The target was a DUF2591 domain-containing protein from Burkholderiaceae.

Target sequence: MRVEFVSGILLDYWVARASGIEFKTAREAALALDGQMAPCIFKTAQGTLRIAREDVISAWRPSSDWTIGGDIIGRERIGIIPAGIDWKAYATGDMDATSYGVDPLIAAMRAFVVSKFGKEVPDENIFIQGL

Starting nanobody, numbered sequentially along the chain: QVQLQESGGGLVQPGGSLRLSCAASGRTDGVLESSWFRQAPGKEREFVATAEVKTGRRFYADSVQGRFTVSRDNAKNTVYLQMNSLKPEDTAVYYCAILIELTGDLWRKYWGQGTQVTVSS

In silico complex, binder last:
Amino acid sequence: MRVEFVSGILLDYWVARASGIEFKTAREAALALDGQMAPCIFKTAQGTLRIAREDVISAWRPSSDWTIGGDIIGRERIGIIPAGIDWKAYATGDMDATSYGVDPLIAAMRAFVVSKFGKEVPDENIFIQGL
Amino acid sequence: QVQLQESGGGLVQPGGSLRLSCAASGRTDGVLESSWFRQAPGKEREFVATAEVKTGRRFYADSVQGRFTVSRDNAKNTVYLQMNSLKPEDTAVYYCAILIELTGDLWRKYWGQGTQVTVSS
Repeated sequence: MRVEFVSGILLDYWVARASGIEFKTAREAALALDGQMAPCIFKTAQGTLRIAREDVISAWRPSSDWTIGGDIIGRERIGIIPAGIDWKAYATGDMDATSYGVDPLIAAMRAFVVSKFGKEVPDENIFIQGL
Repeated sequence: QVQLQESGGGLVQPGGSLRLSCAASGRTDGVLESSWFRQAPGKEREFVATAEVKTGRRFYADSVQGRFTVSRDNAKNTVYLQMNSLKPEDTAVYYCAILIELTGDLWRKYWGQGTQVTVSS
């Protein structure tokens, strides 16, 4: 699956993976809320992603929520410039990466994922299809 | 806010029974589940049992399956843990926890202070 075409919940999933955040079941995430476990993401029955961190579960939407995605941009020092009507982003991780998006967050999150995994990622149907 | 009060702990002989209670007070609408955890001296806190509010489903750690039963009185916002066939290995401080949906995007876990269960050998 080419990262340049990944968006929405799939992009948000791979951003978590690029951040070293594991995907778990909702049951596992709820059981782990004691402040002693590393953060994890899970998928709700409504098909949305959440992050469990310490004693709180909250939304995980880095590609559409500037509060979440902006923290990643700052932490990873992701560069973003206009590219015609779209946006181009630059990230450095395991490799130097560029990617594009219709808005700055999408471009930045794709570049971040490419910097960790390259231009293609596995098809994670089990994690993305409704449960 | 939310306050949890555990009760029913104590000293019991191996093979005996105890029933723990955990009453929730304060802002108690939106409870998604109630759970029991325990922590023995020198060990990490471990999961014991969970009661889900909407589905009625119950989950247990392997070490207590068939011996412990979790139940919930929704009207009183109280969760119970019936502990049968107790073993010295069940000796621990038992903690109640509840998971509350504060908003659709934000859930928070609250903890009680714990109640001591001692199974003497």

The structures and every effect on binding described here were computed from predicted models of the complex, and none was measured.

The first variant, K109W in CDR3, was a poorer predicted binder than the starting design, which stayed as the reference (the best design so far). The binder's Lys109 had rested against target Leu33 and hydrogen-bonded to the backbone of target Ala30 and Leu33, while its own backbone paired with that of target Asp55. With tryptophan there, the nanobody could not be placed reliably on the target. A rigid indole cannot reach backbone carbonyls as a flexible lysine can, which may have mattered in this particular sequence.

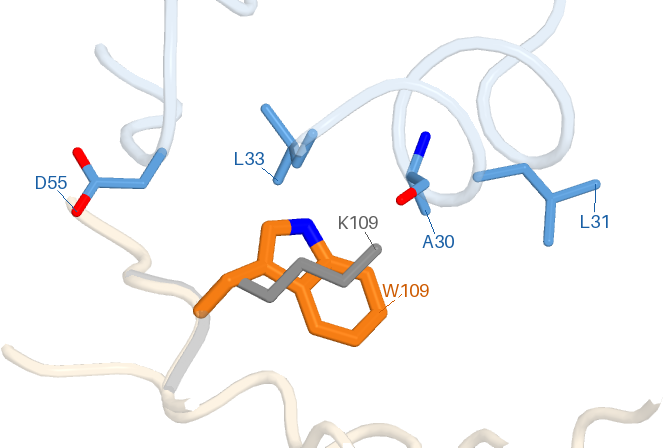
K109W laid onto the starting design's pose, with the old side chain in gray, the new one in orange and target Ala30, Leu31, Leu33 and Asp55 in blue. Dashes in these pictures mark polar contacts in a single prediction; the description keeps to bonds found in a majority of the models.

Making E33L in CDR1 together with L106I in CDR3 was predicted to be helpful, and this variant became the reference. The binder's Glu33 had formed a salt bridge with target Arg27, whereas the leucine replacing it found no lasting partner. At binder position 106, leucine and isoleucine alike only brushed target Arg50, Val56, Ile57 and Ser58. Next door, the binder's Asp105 gained a backbone hydrogen bond to target Arg50. Beta-branched isoleucine favors an extended backbone and might have helped CDR3 lie along the target's strand, but neither substitution was tried alone, so the credit could not be assigned.

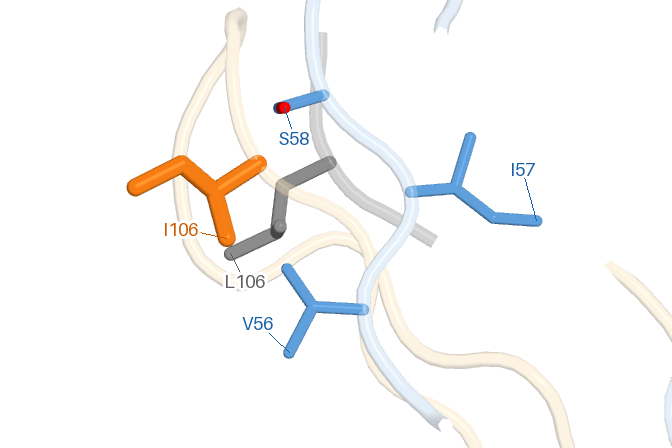
L106I beside target Val56, Ile57 and Ser58.

W107Y, in CDR3, gave a much poorer predicted binder and was discarded. In the reference, the binder's Trp107 lay against target Arg50 and Ile57 and made a main-chain hydrogen bond with Ile57, as neighboring strands do in a sheet. The tyrosine variant had no dependable binding mode. Being aromatic was apparently not enough, and the broader indole was probably needed to cover the isoleucine and the aliphatic stem of the arginine.

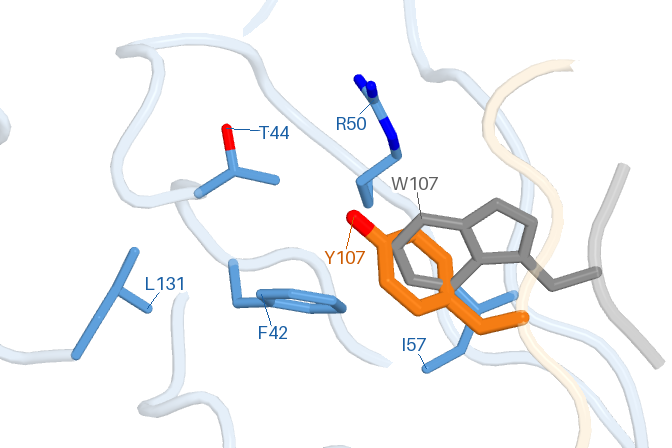
W107Y among target Phe42, Thr44, Arg50, Ile57 and Leu131.

The CDR1 substitution L33V was predicted to be harmful, so the binder kept Leu33. Neither leucine nor valine held a consistent contact with the target in this comparison, which left the result unexplained by the interface. The shorter, branched valine may have fitted less well among the nanobody's own side chains, although that was only a guess.

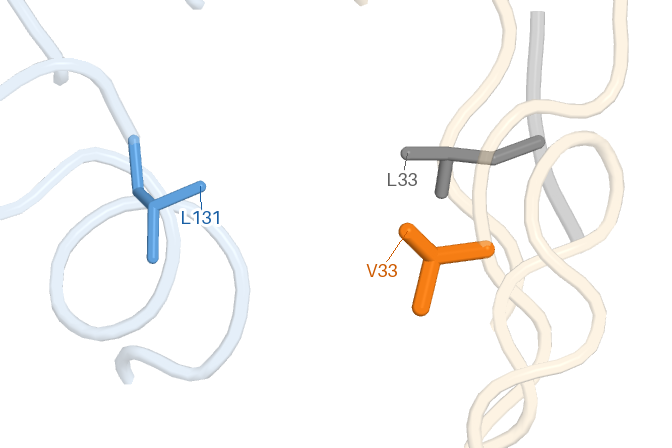
The binder's L33V substitution, shown with target Leu131.

Combining W107V and K109I in CDR3 made a far poorer predicted binder, and neither was kept. The binder's Trp107 had covered target Arg50 and Ile57, while its Lys109 had leaned on target Leu33, hydrogen-bonded to that residue's backbone and paired main chains with target Asp55. After the change, no convincing complex emerged. Valine offers much less surface than tryptophan, and isoleucine has no side-chain hydrogen bond donor. Given W107Y, losing the indole was a plausible cause, but the effects could not be separated.

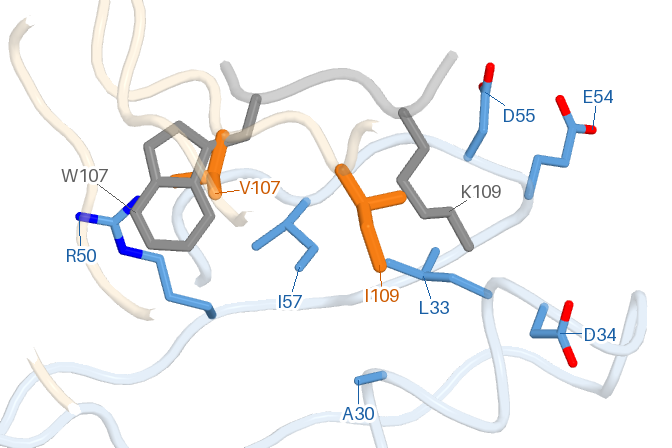
W107V and K109I with target Ala30, Leu33, Asp34, Arg50, Glu54, Asp55 and Ile57.

The next variant paired R57G in CDR2 with L99Y in CDR3 and was predicted to be very harmful, leaving the reference unchanged. The binder's Arg57 had no regular partner on the target, but its Leu99 sat against target Ile57. The variant's position on the target was too uncertain to read new contacts from. Tyrosine might have crowded a spot suited to an aliphatic side chain, glycine might have loosened CDR2, or both could have contributed.

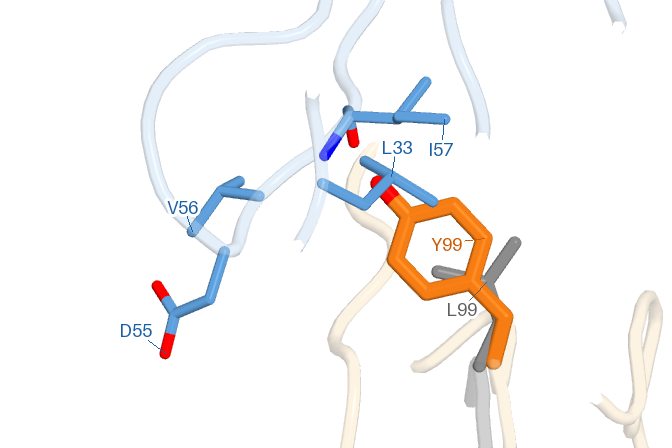
L99Y near target Leu33, Asp55, Val56 and Ile57.

With D105M and W107M together in CDR3, the nanobody was a much poorer predicted binder, and the pair was dropped. The binder's Asp105 had formed a salt bridge with target Arg61, nestled against target Ala59, and made backbone hydrogen bonds to Ala59 and target Arg50. Its Trp107 had supplied the packing on target Arg50 and Ile57. The variant did not settle into a credible complex. Methionine has neither the charge of aspartate nor the flat face of tryptophan, so either loss could have been responsible.

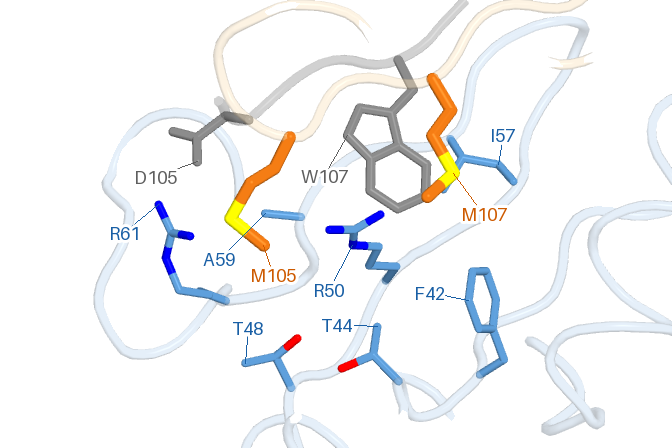
D105M and W107M with target Phe42, Thr44, Thr48, Arg50, Ile57, Ala59 and Arg61.

On its own, L99G was predicted to be strongly harmful, and the binder retained Leu99. Glycine removed the side chain that had touched target Ile57, and the nanobody no longer had a well-defined placement. This isolated position 99 as important in its own right. The leucine probably helped Trp107 bury the target's isoleucine, and a glycine at the base of CDR3 may also have made the loop too flexible.

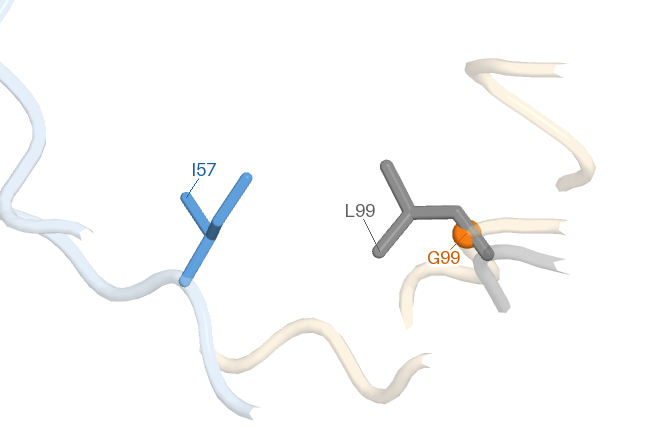
L99G next to target Ile57.

G104P, also in CDR3, produced a better predicted binder and became the new reference. The binder's Gly104 had made a backbone hydrogen bond to target Arg50, and Pro104 made the same bond, so the contacts did not account for the gain. A reasonable inference was that proline restricted the loop to a shape close to the bound one. Where the backbone geometry permits it, such stiffening can lower the entropic cost of binding.

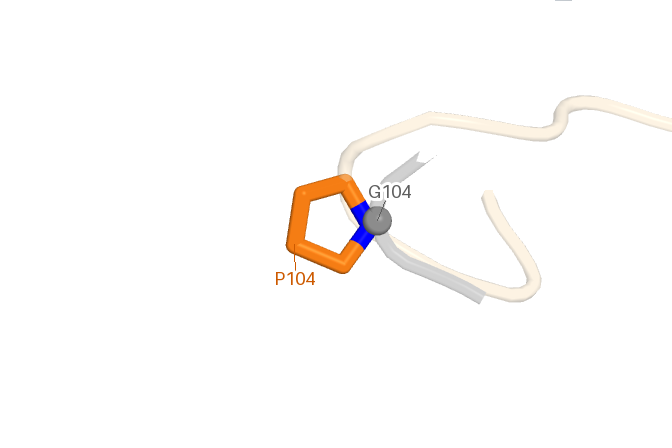
G104P, with no target residue close enough to be drawn.

K109W, now made on the reference carrying E33L, L106I and G104P, was predicted to be helpful and was carried forward. Here the binder's Lys109 had hydrogen-bonded to the backbone of target Ala30, and had both lain against target Asp55 and paired with its main chain. Trp109 preserved the interactions with Asp55 but gave up the bond to Ala30, and the binder's Trp111 lost its contact with target Asp34.

Those changes offered no obvious reason for an improvement. The same substitution had been unfavorable in the starting design, so its effect depended on the surrounding sequence. Perhaps a better-organized CDR3 relied less on the lysine's hydrogen bonds and could accommodate a large ring.

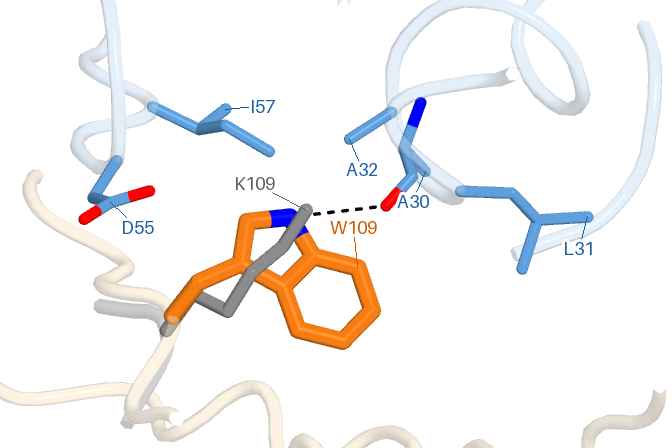
K109W with target Ala30, Leu31, Ala32, Asp55 and Ile57.

The D105Q variant was a poorer predicted binder than the updated reference and was set aside. The binder's Gln105 kept the backbone hydrogen bonds to target Arg50 and Ala59, but lost the aspartate's salt bridge with target Arg61 and its close fit against Ala59. The binder's Arg108 also came away from target Val56. Since the main-chain bonds survived, the result suggested that the short, negatively charged side chain was itself useful opposite the target's arginine.

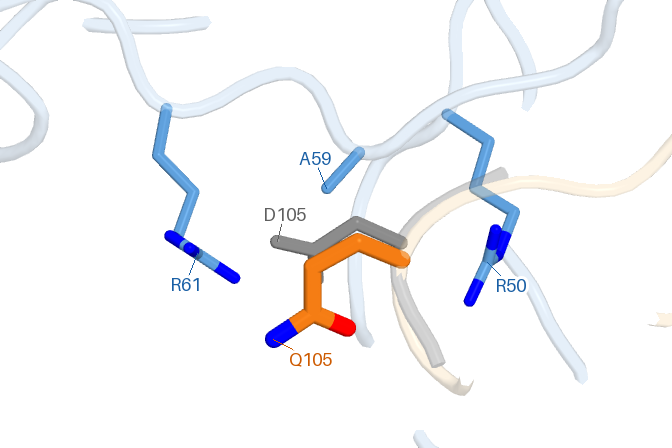
D105Q with target Arg50, Ala59 and Arg61.

V31T in CDR1 was predicted to be harmless but brought no advantage, so the reference stood. Neither valine nor the similarly shaped, more polar threonine engaged the target consistently. Elsewhere, the binder's framework Arg45 came to rest on target Asp34, and its Trp107 lost a contact with target Leu131, with no evident net effect.

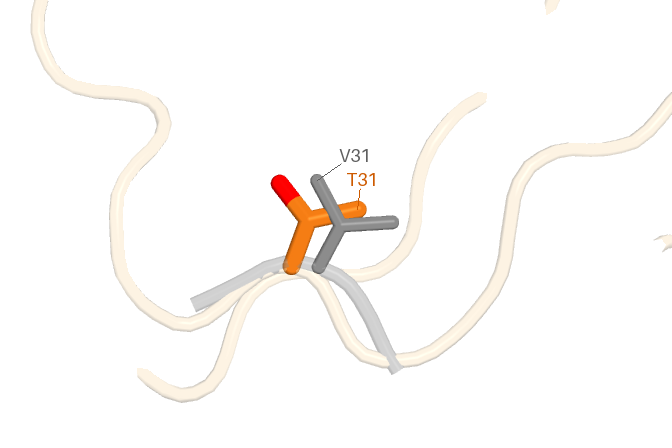
The binder's V31T substitution, with no target residue near enough to show.

E101P in CDR3 gave neither a better nor a poorer predicted binder and was not adopted. Binder position 101 had no persistent target contact with either side chain, although Arg108 of the binder lost its packing against target Val56. The loop seemed to tolerate proline here, but the benefit seen at position 104 evidently did not extend to every site in CDR3.

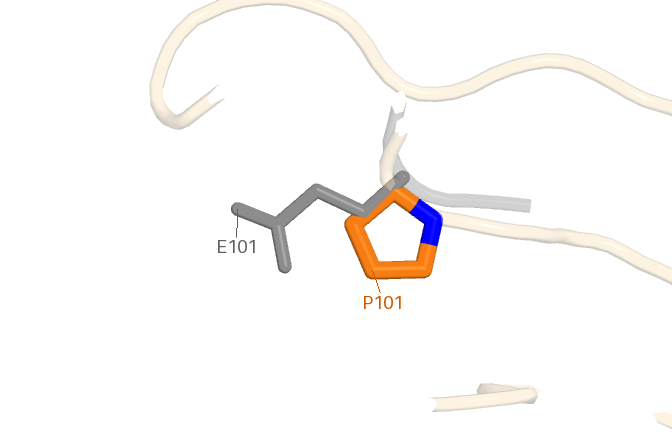
E101P, with no target residue within drawing range.

Introducing D105W and W107I together was predicted to be severely harmful, and the reference was retained. By this point the binder's Trp107 lay against target Phe42, Arg50, Ile57 and Leu131, and its Asp105 still paired with target Ala59 and Arg61. No trustworthy arrangement was found for the variant. A tryptophan two residues earlier apparently could not make up for removing both the acid and the original indole, though the share of each substitution remained unknown.

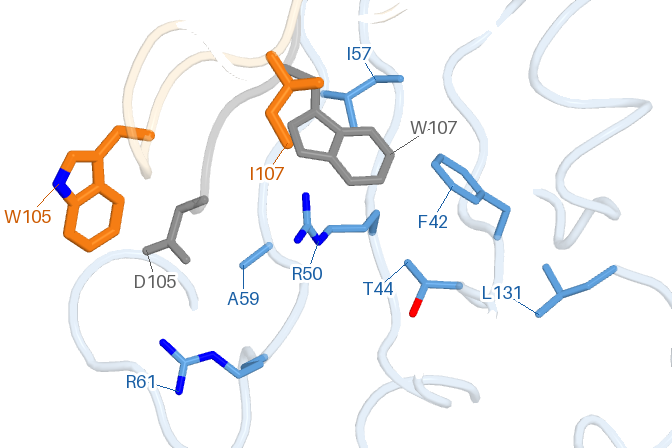
D105W and W107I with target Phe42, Thr44, Arg50, Ile57, Ala59, Arg61 and Leu131.

The CDR2 substitution T55S was predicted to be harmless, leaving the design about level with the reference, which stayed in place. Neither threonine nor serine at binder position 55 had a stable contact with the target, so little depended on the missing methyl group. As with V31T, the binder's Trp107 lost touch with target Leu131, suggesting that this contact was dispensable.

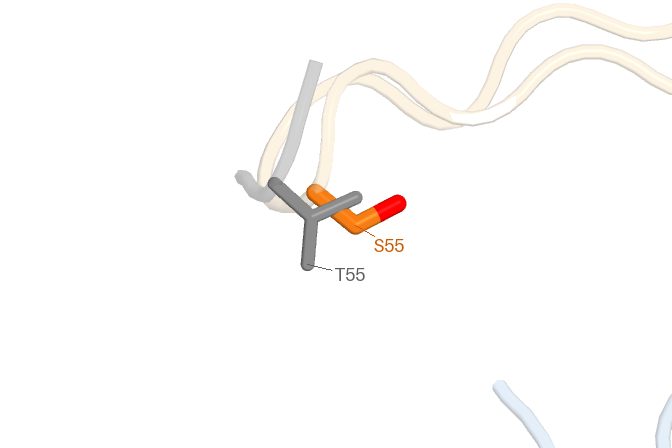
T55S, with no target residue close enough to appear.

The best design overall carried E33L, G104P, L106I and K109W. It was a far better predicted binder than the starting nanobody, and its interface was modelled with confidence.

Final sequence: QVQLQESGGGLVQPGGSLRLSCAASGRTDGVLLSSWFRQAPGKEREFVATAEVKTGRRFYADSVQGRFTVSRDNAKNTVYLQMNSLKPEDTAVYYCAILIELTPDIWRWYWGQGTQVTVSS

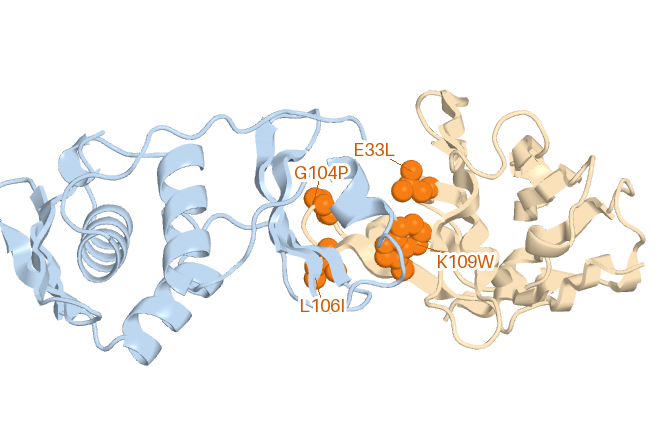
The whole final complex, with the target in pale blue, the binder in pale orange and the side chains of E33L, G104P, L106I and K109W as orange spheres.

Taken together, the predictions favored a CDR3 running alongside the target from Asp55 to Ala59, with binder positions 105, 107 and 109 pairing main chains with target Ala59, Ile57 and Asp55, respectively. They favored tryptophan at 107 to cover target Phe42, Arg50 and Ile57, leucine at 99 against the same Ile57, and aspartate at 105 facing target Arg61. Proline was preferred at 104, and isoleucine at 106 was favored jointly with leucine at 33. Tryptophan at 109 helped only once those substitutions were present. Around this core, the binder's Phe37 and Phe47 met target Leu31, its Phe59 met target Arg27, and its Leu33 and Glu52 met target Leu131.

The predictions argued against replacing the binder's Trp107, even with tyrosine, and against stripping the side chain from Leu99, neutralizing Asp105 or shortening its Leu33 to valine. The substitutions tried at binder positions 31, 55 and 101, away from the target, made little predicted difference.